# A helical minibinder against an aminoglycoside phosphotransferase domain

The target is the aminoglycoside phosphotransferase domain-containing protein from Planctomycetaceae.

Target sequence: MSPFADIACEVFKFLETEYGFSVEKCTESNGSSHVLYKNTDNGVAVKITYEFSSAFVFIFVYRLVHGELRENSQPISDDSEIFCIDFNDVIPANHKMKPAYECQEDSLFFDEQNGLRNYVSEFSARLKRFGGPVLRGDFTEFAQAEKIIRQRARKLRE

Starting binder, 93 residues: SKTLEELLNEFVEGVKKAKEKDPETKEIVLKMIEMFIEALKTGDFDEVEKEFMSLSSENKKLILKMMRVVNNFKEEYSLEELREMLLEGVKKV

This is the structural model for those sequences.
Amino acid sequence: MSPFADIACEVFKFLETEYGFSVEKCTESNGSSHVLYKNTDNGVAVKITYEFSSAFVFIFVYRLVHGELRENSQPISDDSEIFCIDFNDVIPANHKMKPAYECQEDSLFFDEQNGLRNYVSEFSARLKRFGGPVLRGDFTEFAQAEKIIRQRARKLRE
Amino acid sequence: SKTLEELLNEFVEGVKKAKEKDPETKEIVLKMIEMFIEALKTGDFDEVEKEFMSLSSENKKLILKMMRVVNNFKEEYSLEELREMLLEGVKKV
Repeated sequence: MSPFADIACEVFKFLETEYGFSVEKCTESNGSSHVLYKNTDNGVAVKITYEFSSAFVFIFVYRLVHGELRENSQPISDDSEIFCIDFNDVIPANHKMKPAYECQEDSLFFDEQNGLRNYVSEFSARLKRFGGPVLRGDFTEFAQAEKIIRQRARKLRE
Repeated sequence: SKTLEELLNEFVEGVKKAKEKDPETKEIVLKMIEMFIEALKTGDFDEVEKEFMSLSSENKKLILKMMRVVNNFKEEYSLEELREMLLEGVKKV
């Protein structure tokens, strides 16, 4: 298990203890690490992804279909069904997380022993603070995120 | 948002200041530019990530500034163009 996966399992433990998720899968390849949490009862999955090349952590939230995870179409068209959102899209603007290279130089991210843990903990804190409804299976916020996703897809087709 | 020249200058000035304290900085930064650009071309990031994690906190800050340049402008410039701009800037230090 990668250092990221160990940190994520510790820092996101509240998903298991408070919301009833279980770790379904941990995968690592080529500078990326993924930890997948699944809650079939609430019909939701959360994938925590660390991507070295972009210096960023993603929290992806999935609405399960018949208890199974589904990925969004690639590419997304105006009539594509959206199963997966980026949680950062539904966090209030003044609380959005940034890539590590946008952090201030005095940030706890640059602590030599705990920097990665500190950084990942900021993402966990945002999910804990703003994620309660979706973690309980209330997908009302998906509509808001879907608009953002479709808008990005349209810009890419320009 | 900042232009390519602004971000590149911030990176190069950071290297200049760090070199005054640690003369090995320039060589380390040049190596990391090559490793990161190569990883973007090949899709294989294992070695550059390991090397990054071994760096001092100060050198990590410099490499993140370099990654900021690349990630903000990789859709506007080719990887080879970005490589040359970064290397040229640091070699003059």

Every structure and every effect on binding described here was computed, taken from how a structure prediction model scored the interface, and none was measured.

## Helices 2 to 4 against F52, Y101 and F110

The first variant carried two substitutions, F36R in helix 2 and L64Y in helix 4. With them, the binder may well bind the target far less avidly, so the starting design remained the current lead. F36 had rested on the target's F52 and S53. R36 instead hydrogen-bonded through its side chain to the backbone of those two residues. Y64 kept L64's contacts with the target's A100, Y101 and F110 but lost F109. One likely reason is that a charged arginine is a poor replacement for a greasy phenyl ring beside F52, though the two changes cannot be separated.

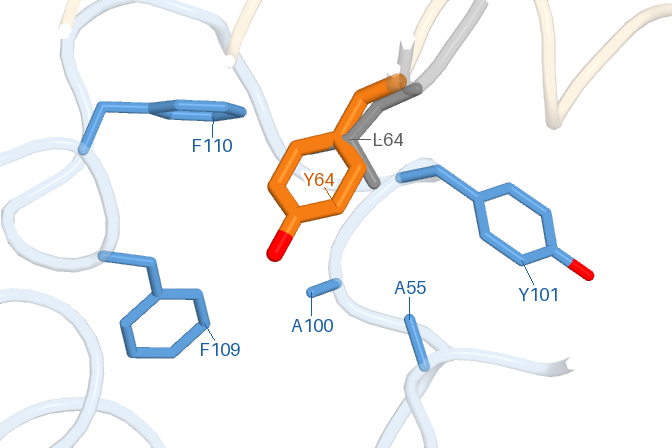
Close-up of L64Y, with the old side chain in gray, the new one in orange and the target's A55, A100, Y101, F109 and F110 in blue. Only one of the repeated predictions is pictured each time, with dashes for its possible hydrogen bonds; the description keeps to bonds found in a majority of the models.

The next variant combined M53Y in helix 3, N72H in helix 4 and K91E in helix 5. For binding to the target, the set was predicted to be beneficial, by a plain margin, and it became the current lead. M53 had made no steady contact with the target. Y53 hydrogen-bonded to the target's Y50 and lay against its L116. N72 had only grazed the target's Y101 and E102, whereas H72 hydrogen-bonded to E102. Residue 91 touched nothing on the target before or after. Tyrosine probably helped by offering both a ring and a polar hydroxyl, but the three substitutions came together and share the credit.

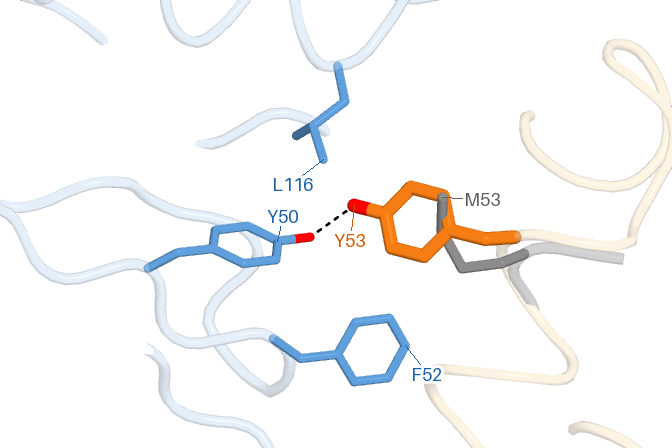
Close-up of M53Y with the target's Y50, F52 and L116.

Built on that lead, another variant carried D44A in the loop before helix 3, Y53L in helix 3 and L64D in helix 4. Toward the target it was predicted to be much the weaker binder, and it was dropped. L53 lost the contacts with the target's Y50 and L116 and came near only P3. D64 gave up A100, Y101 and F109, keeping F110 and adding S107. A44, like D44, made only marginal contact with N30. Elsewhere, K65 lost its salt bridge with the target's E105, and H72 its hydrogen bond to E102. A negative charge at 64, where leucine had met mostly nonpolar residues, is a likely part of the problem.

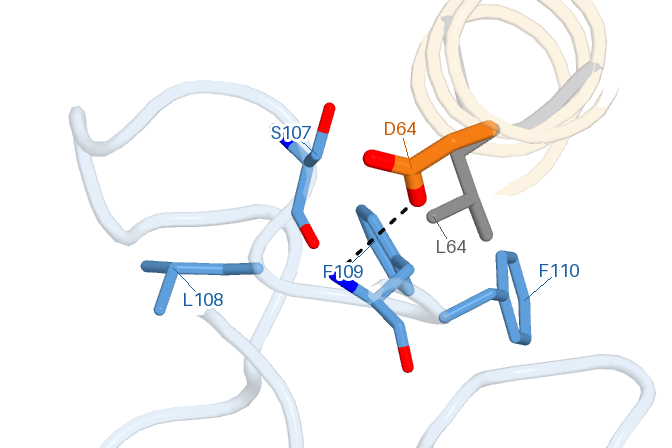
Close-up of L64D, with the old binder laid onto the new pose and the target's S107, L108, F109 and F110 shown.

## The charged side of helix 4

Three helix 4 substitutions came next: K61V, M67Y and R68K. Against the current lead, this variant likely loses on binding by a wide margin, and the lead stood. In the lead, K61's side chain hydrogen-bonded to the backbone of the target's E105 and lay along E105 and F110. V61 kept the touch but, having no polar group, could not keep the hydrogen bond. Y67 actually gained contacts, adding A55, Y101 and a hydrogen bond to the backbone of F52 to M67's footing on F52 and S53. K68 preserved R68's salt bridge with the target's E102 and its contact with Y101. The lost hydrogen bond may explain some of the drop, but the contacts do not account for its size.

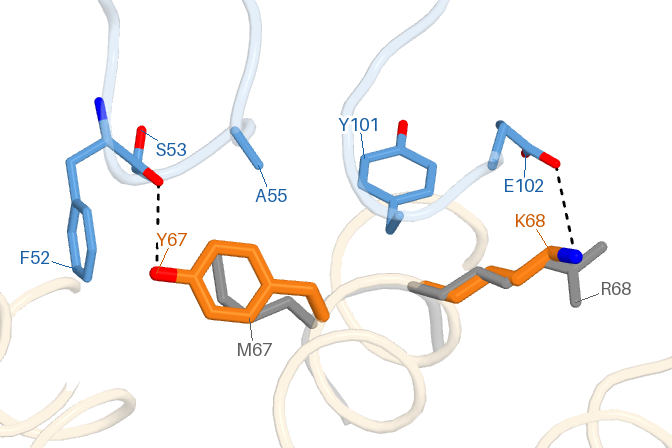
Close-up of M67Y and R68K with the target's F52, S53, A55, Y101 and E102.

Y53K in helix 3 was then combined with S57A and R68F in helix 4. With these substitutions, the binder may well bind the target much less avidly, according to the prediction, and the lead was kept. K53 lost the target's Y50 and L116 and only skimmed E112. S57's side chain had hydrogen-bonded to the backbone of F110, and the residue had rested on E112; A57 made only a faint contact with F110. F68 still met Y101, but the salt bridge with E102 was gone. Three side chains thus lost polar contacts at once, which plausibly explains the result without ranking them.

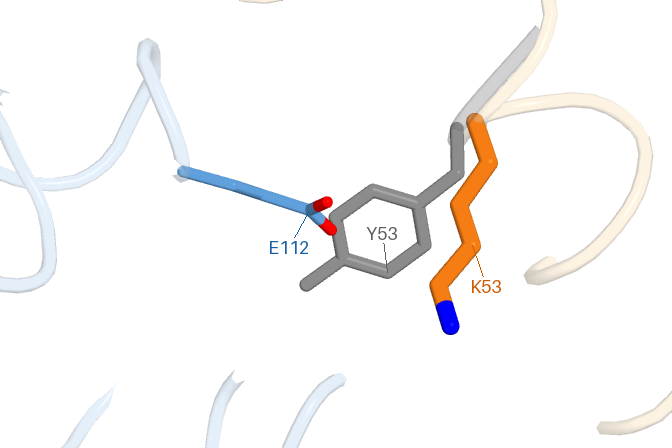
Close-up of Y53K, with the old binder laid onto the new pose and the target's E112 shown.

## The loop before helix 3 and the target's N30

The following variant paired G43R in the loop with E49D in helix 3. For binding to the target, the pair was predicted to be plainly harmful, and the lead did not change. G43 had hardly met the target's N30. At R43 the binder's backbone hydrogen-bonded to N30, as did the backbone of F45. D49, one carbon shorter than E49 but equally charged, still lay against the target's F52. On paper the interface had gained contacts, so the contacts do not explain the loss.

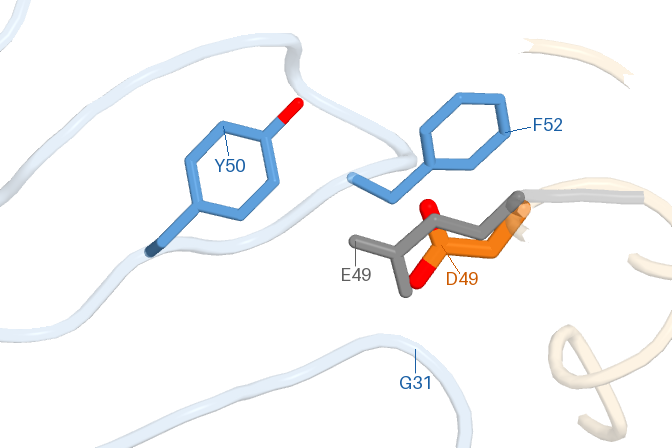
Close-up of E49D with the target's G31, Y50 and F52.

F45T in helix 3 was tested with S57A and N71S in helix 4. Toward the target, this variant was predicted to be far the weaker binder, and it was set aside. F45 had pressed on the target's N30, F52 and S53; T45 made only marginal contact with N30, G31 and F52. A57 kept a hydrogen bond from its backbone to E112 but lost the side-chain bond to the backbone of F110. N71 had hydrogen-bonded to the backbone of S53 and rested on Y101, while S71 barely reached either. Smaller side chains at 45 and 71 probably left the target's surface less well covered.

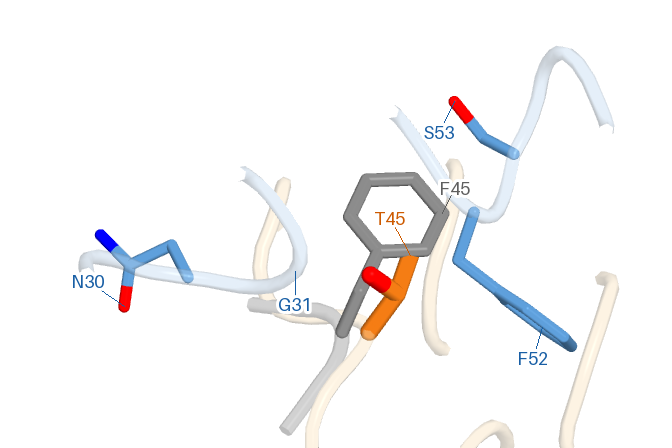
Close-up of F45T with the target's N30, G31, F52 and S53.

## Residues 11 and 63, and the helix 4 lysines

F11L in helix 1 and I63V in helix 4 were made together. Against the current lead, the pair likely wins on binding by a plain margin, as modelled, and this variant became the new lead. Neither position had a steady contact with the target before or after the change. Any benefit must therefore be indirect, perhaps through the binder's own packing, and the contacts do not show how.

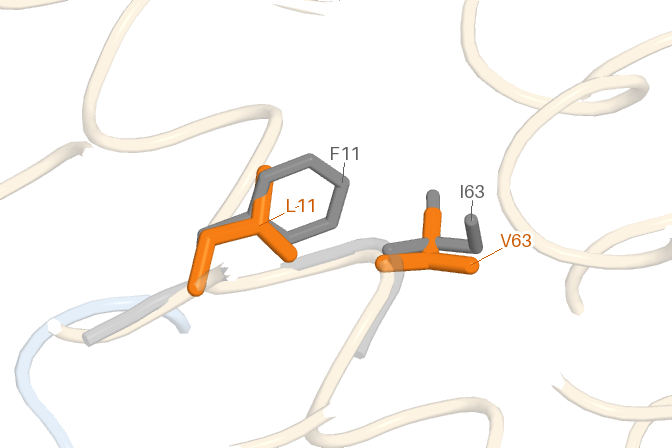
Close-up of F11L and I63V, with no target residue close enough to be drawn.

On this new lead, L40E in helix 2, F45Y in helix 3 and K61V in helix 4 were combined. With them, the binder may well bind the target far less avidly, by prediction, and the lead held. E40 remained, like L40, only marginally in touch with the target's S53. Y45 kept F52 and S53 and gained N30, including a hydrogen bond from its backbone. V61 lost the side-chain hydrogen bond to the backbone of E105, along with the contact to E105 itself, and R68 lost its salt bridge with E102. Losing polar partners for two of the target's glutamates likely outweighed the gains at N30.

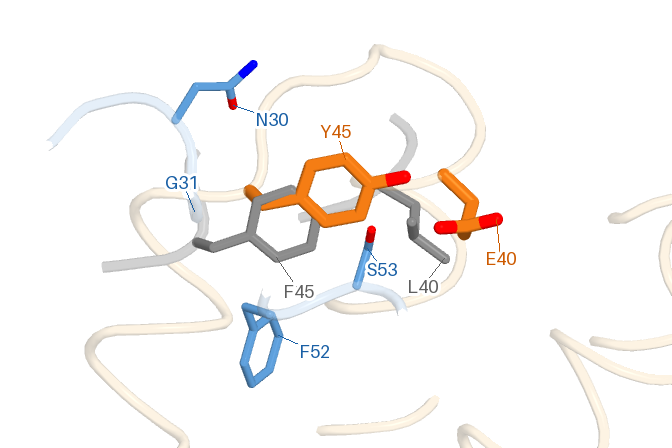
Close-up of F45Y and L40E with the target's N30, G31, F52 and S53.

Another variant joined F36Y in helix 2 to K60P and R68Y in helix 4. For binding to the target, the trio was predicted to be strongly harmful, and it was not carried forward. Y36 traded F36's packing against F52 and S53 for a side-chain hydrogen bond to the backbone of S53. K60 had lain against the target's F110, and P60 reached nothing. Y68 still met Y101 and E102 but without the salt bridge. Y53 also lost its hydrogen bond to Y50. Proline tends to disrupt helices, so K60P may have disturbed its neighbors as well as its own contact.

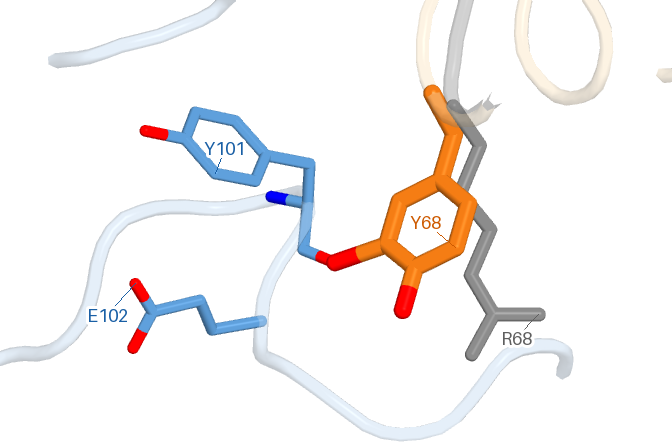
Close-up of R68Y, with the old binder laid onto the new pose and the target's Y101 and E102 shown.

## Aromatic positions 36, 45 and 53

L11F, which restored the original residue in helix 1, was paired with Y53F in helix 3. Toward the target, this variant was predicted to be plainly the weaker binder, and the lead stayed in place. F53 kept Y53's packing on the target's F52 and L116 but, lacking the hydroxyl, lost the hydrogen bond to Y50. That fits a role for the hydroxyl, although the change at 11 may have contributed too.

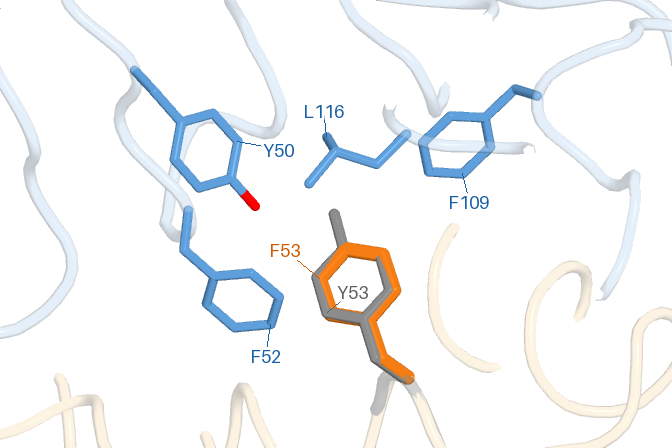
Close-up of Y53F with the target's Y50, F52, F109 and L116.

F36L in helix 2, F45Y in helix 3 and S57N in helix 4 followed as a set. Against the current lead, they likely lose on binding by a plain margin, in the model's estimate, and the lead was retained. L36 only brushed the target's F52, where F36 had covered F52 and S53. Y45 gave up F52 but reached N30, G31 and S53, with a backbone hydrogen bond to N30. N57 replaced S57's hydrogen bonds to E112 with one from its side chain to the backbone of F110. The smaller, non-aromatic leucine may have cost contact with F52 that the new polar contacts did not repay.

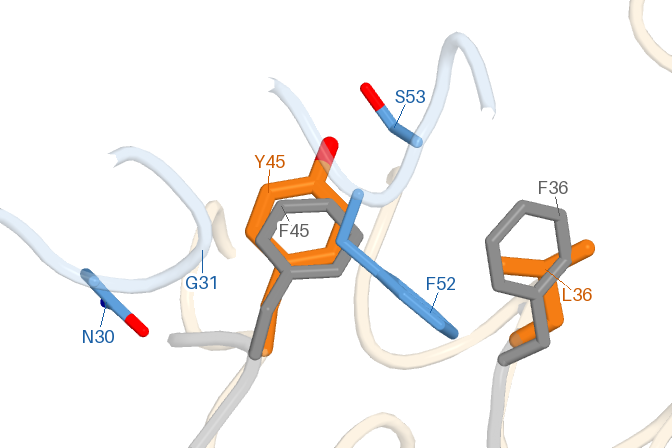
Close-up of F45Y and F36L with the target's N30, G31, F52 and S53.

## Helix 3 opposite the target's F52 and Y50

E49D returned, this time with K60N in helix 4. With the two together, the binder may well bind the target much less avidly, as predicted, so neither was kept. D49 again lay against F52 as E49 had. N60 lost K60's contact with the target's F110. Asparagine's shorter side chain probably could not cover F110 as lysine's long one did, yet that single contact seems a thin explanation for so large a drop.

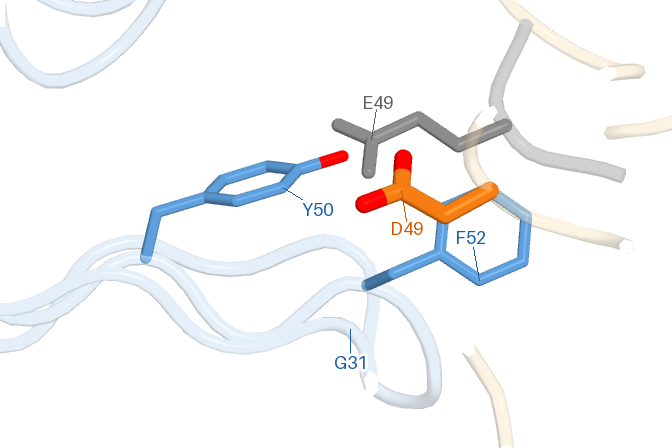
Close-up of E49D with the target's G31, Y50 and F52.

Two helix 3 positions changed next, E49Y and Y53V. For binding to the target, the pair was predicted to be severely harmful, and the lead remained. Y49 spread over the target's G31, Y50 and F52, more than E49 had touched. V53 made no steady contact, losing Y50, F52 and L116. K61's hydrogen bond to the backbone of E105 and the one from S57's backbone to E112 also disappeared. A small valine has neither tyrosine's ring nor its hydroxyl, and the extra ring at 49 apparently did not compensate.

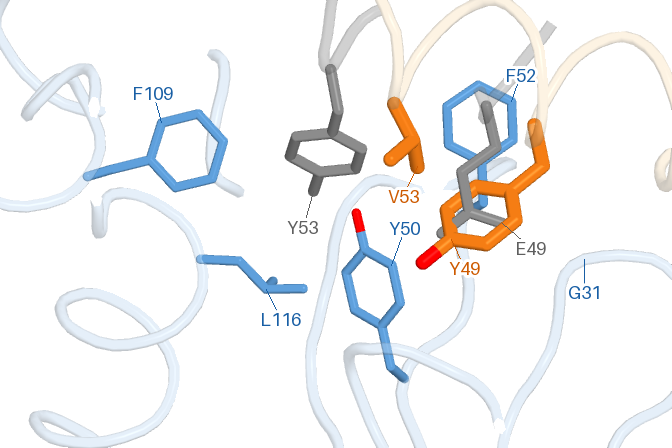
Close-up of E49Y and Y53V with the target's G31, Y50, F52, F109 and L116.

Y53M, restoring the original helix 3 residue, was combined with K61E in helix 4. Toward the target, the variant was predicted to be far the weaker binder, and it was discarded. M53 lost every steady contact Y53 had made. E61 still lay against the target's E105 but lost F110 and the hydrogen bond to E105's backbone. Placing a negative charge beside the target's own glutamate was probably unfavorable.

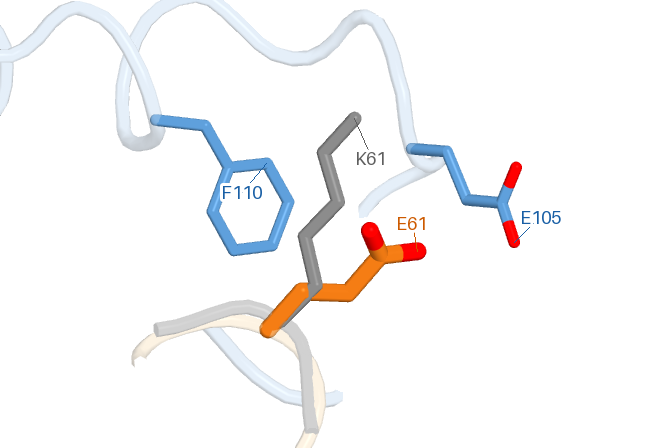
Close-up of K61E with the target's E105 and F110.

F52P and Y53H altered neighboring residues in helix 3. Against the current lead, they likely lose on binding by a large margin, the prediction suggests, and the lead was unchanged. The binder's F52 had rested on the target's F52 and F109, and P52 kept only the former. H53 made no steady contact, so an aromatic ring alone did not preserve what Y53 had done. Proline's tendency to break helices may have displaced this stretch.

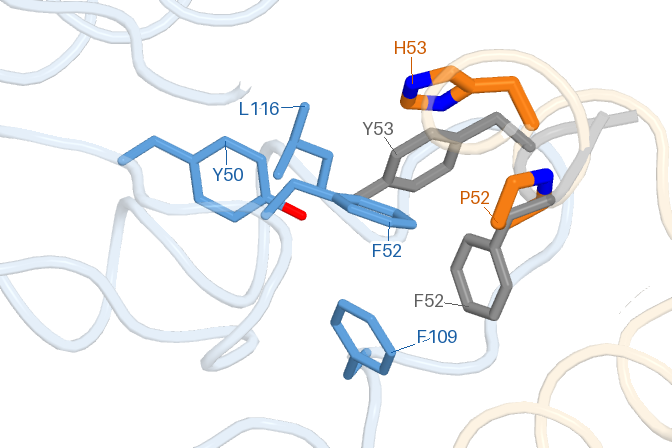
Close-up of Y53H and F52P with the target's Y50, F52, F109 and L116.

## The K61, M67 and R68 cluster

Three phenylalanines entered helix 4 together: K61F, M67F and R68F. With them, the binder may well bind the target far less avidly, by prediction, and the lead was left as it was. The model could not place the altered binder dependably, so its new contacts cannot be read. What was given up is clearer: K61's hydrogen bond to the backbone of E105, M67's packing on F52 and R68's salt bridge with E102. Removing two positive charges near the target's glutamates is a plausible reason.

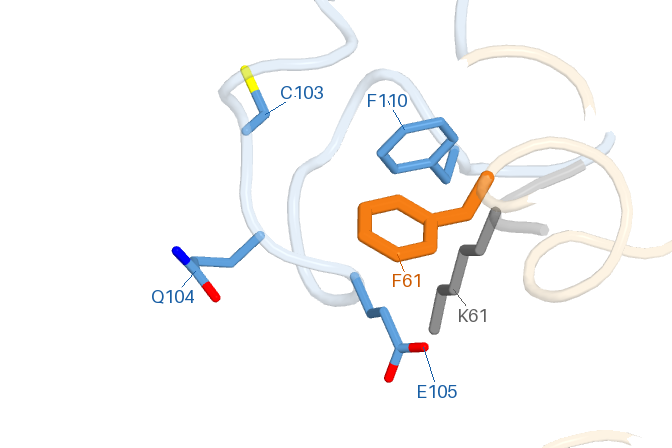
Close-up of K61F with the target's C103, Q104, E105 and F110.

The best design overall was therefore the lead carrying M53Y, N72H, K91E, F11L and I63V, predicted to bind far more strongly than the starting binder.

Final binder: SKTLEELLNELVEGVKKAKEKDPETKEIVLKMIEMFIEALKTGDFDEVEKEFYSLSSENKKLVLKMMRVVNHFKEEYSLEELREMLLEGVEKV

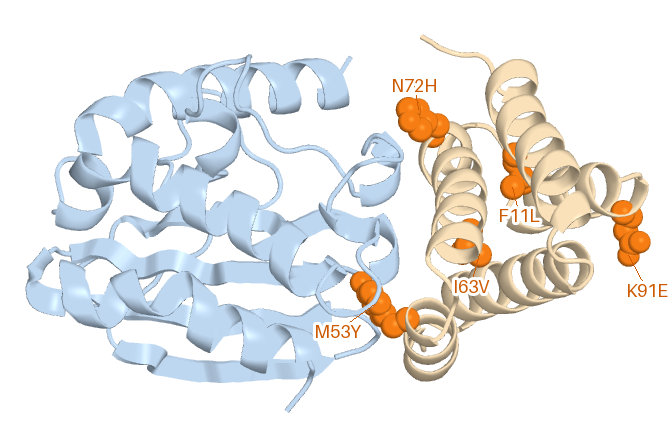
The whole final complex, with the target in pale blue, the binder in pale orange and the side chains that differ from the start as orange spheres.

## What this target wants from a binder

The predictions favor a binder that surrounds the target's F52 with nonpolar side chains and meets its acidic stretch with positive ones. Because every variant carried at least two substitutions, these lessons are about positions that recur in the results, not proven single effects.

Around the target's F52, phenylalanine is favored at 36, 45 and 52. Arginine, tyrosine and leucine at 36 all appeared in weaker variants, as did threonine and tyrosine at 45, even where tyrosine added contacts with N30. Position 53 favors tyrosine, which joins packing to a hydrogen bond with Y50; leucine, lysine, phenylalanine, valine, methionine and histidine all came with losses. Glutamate is the safer choice at 49, though the contacts do not say why aspartate fared poorly.

On helix 4, leucine at 64 suits the patch formed by A100, Y101, F109 and F110, and aspartate there is best avoided. Lysine at 60 and 61 and arginine at 68 are favored beside F110, E105 and E102. Valine, glutamate and phenylalanine at 61 all accompanied large losses, and so did every replacement at 68, including lysine, which kept the salt bridge. Serine at 57, methionine at 67 and asparagine at 71 are also worth keeping, while histidine at 72 arrived with a gain it shares with other changes.

Two cautions remain. Proline within helices 3 and 4 is best avoided, and an added contact is no guarantee of stronger predicted binding. Residues that never touch the target, such as 11 and 63, may still matter.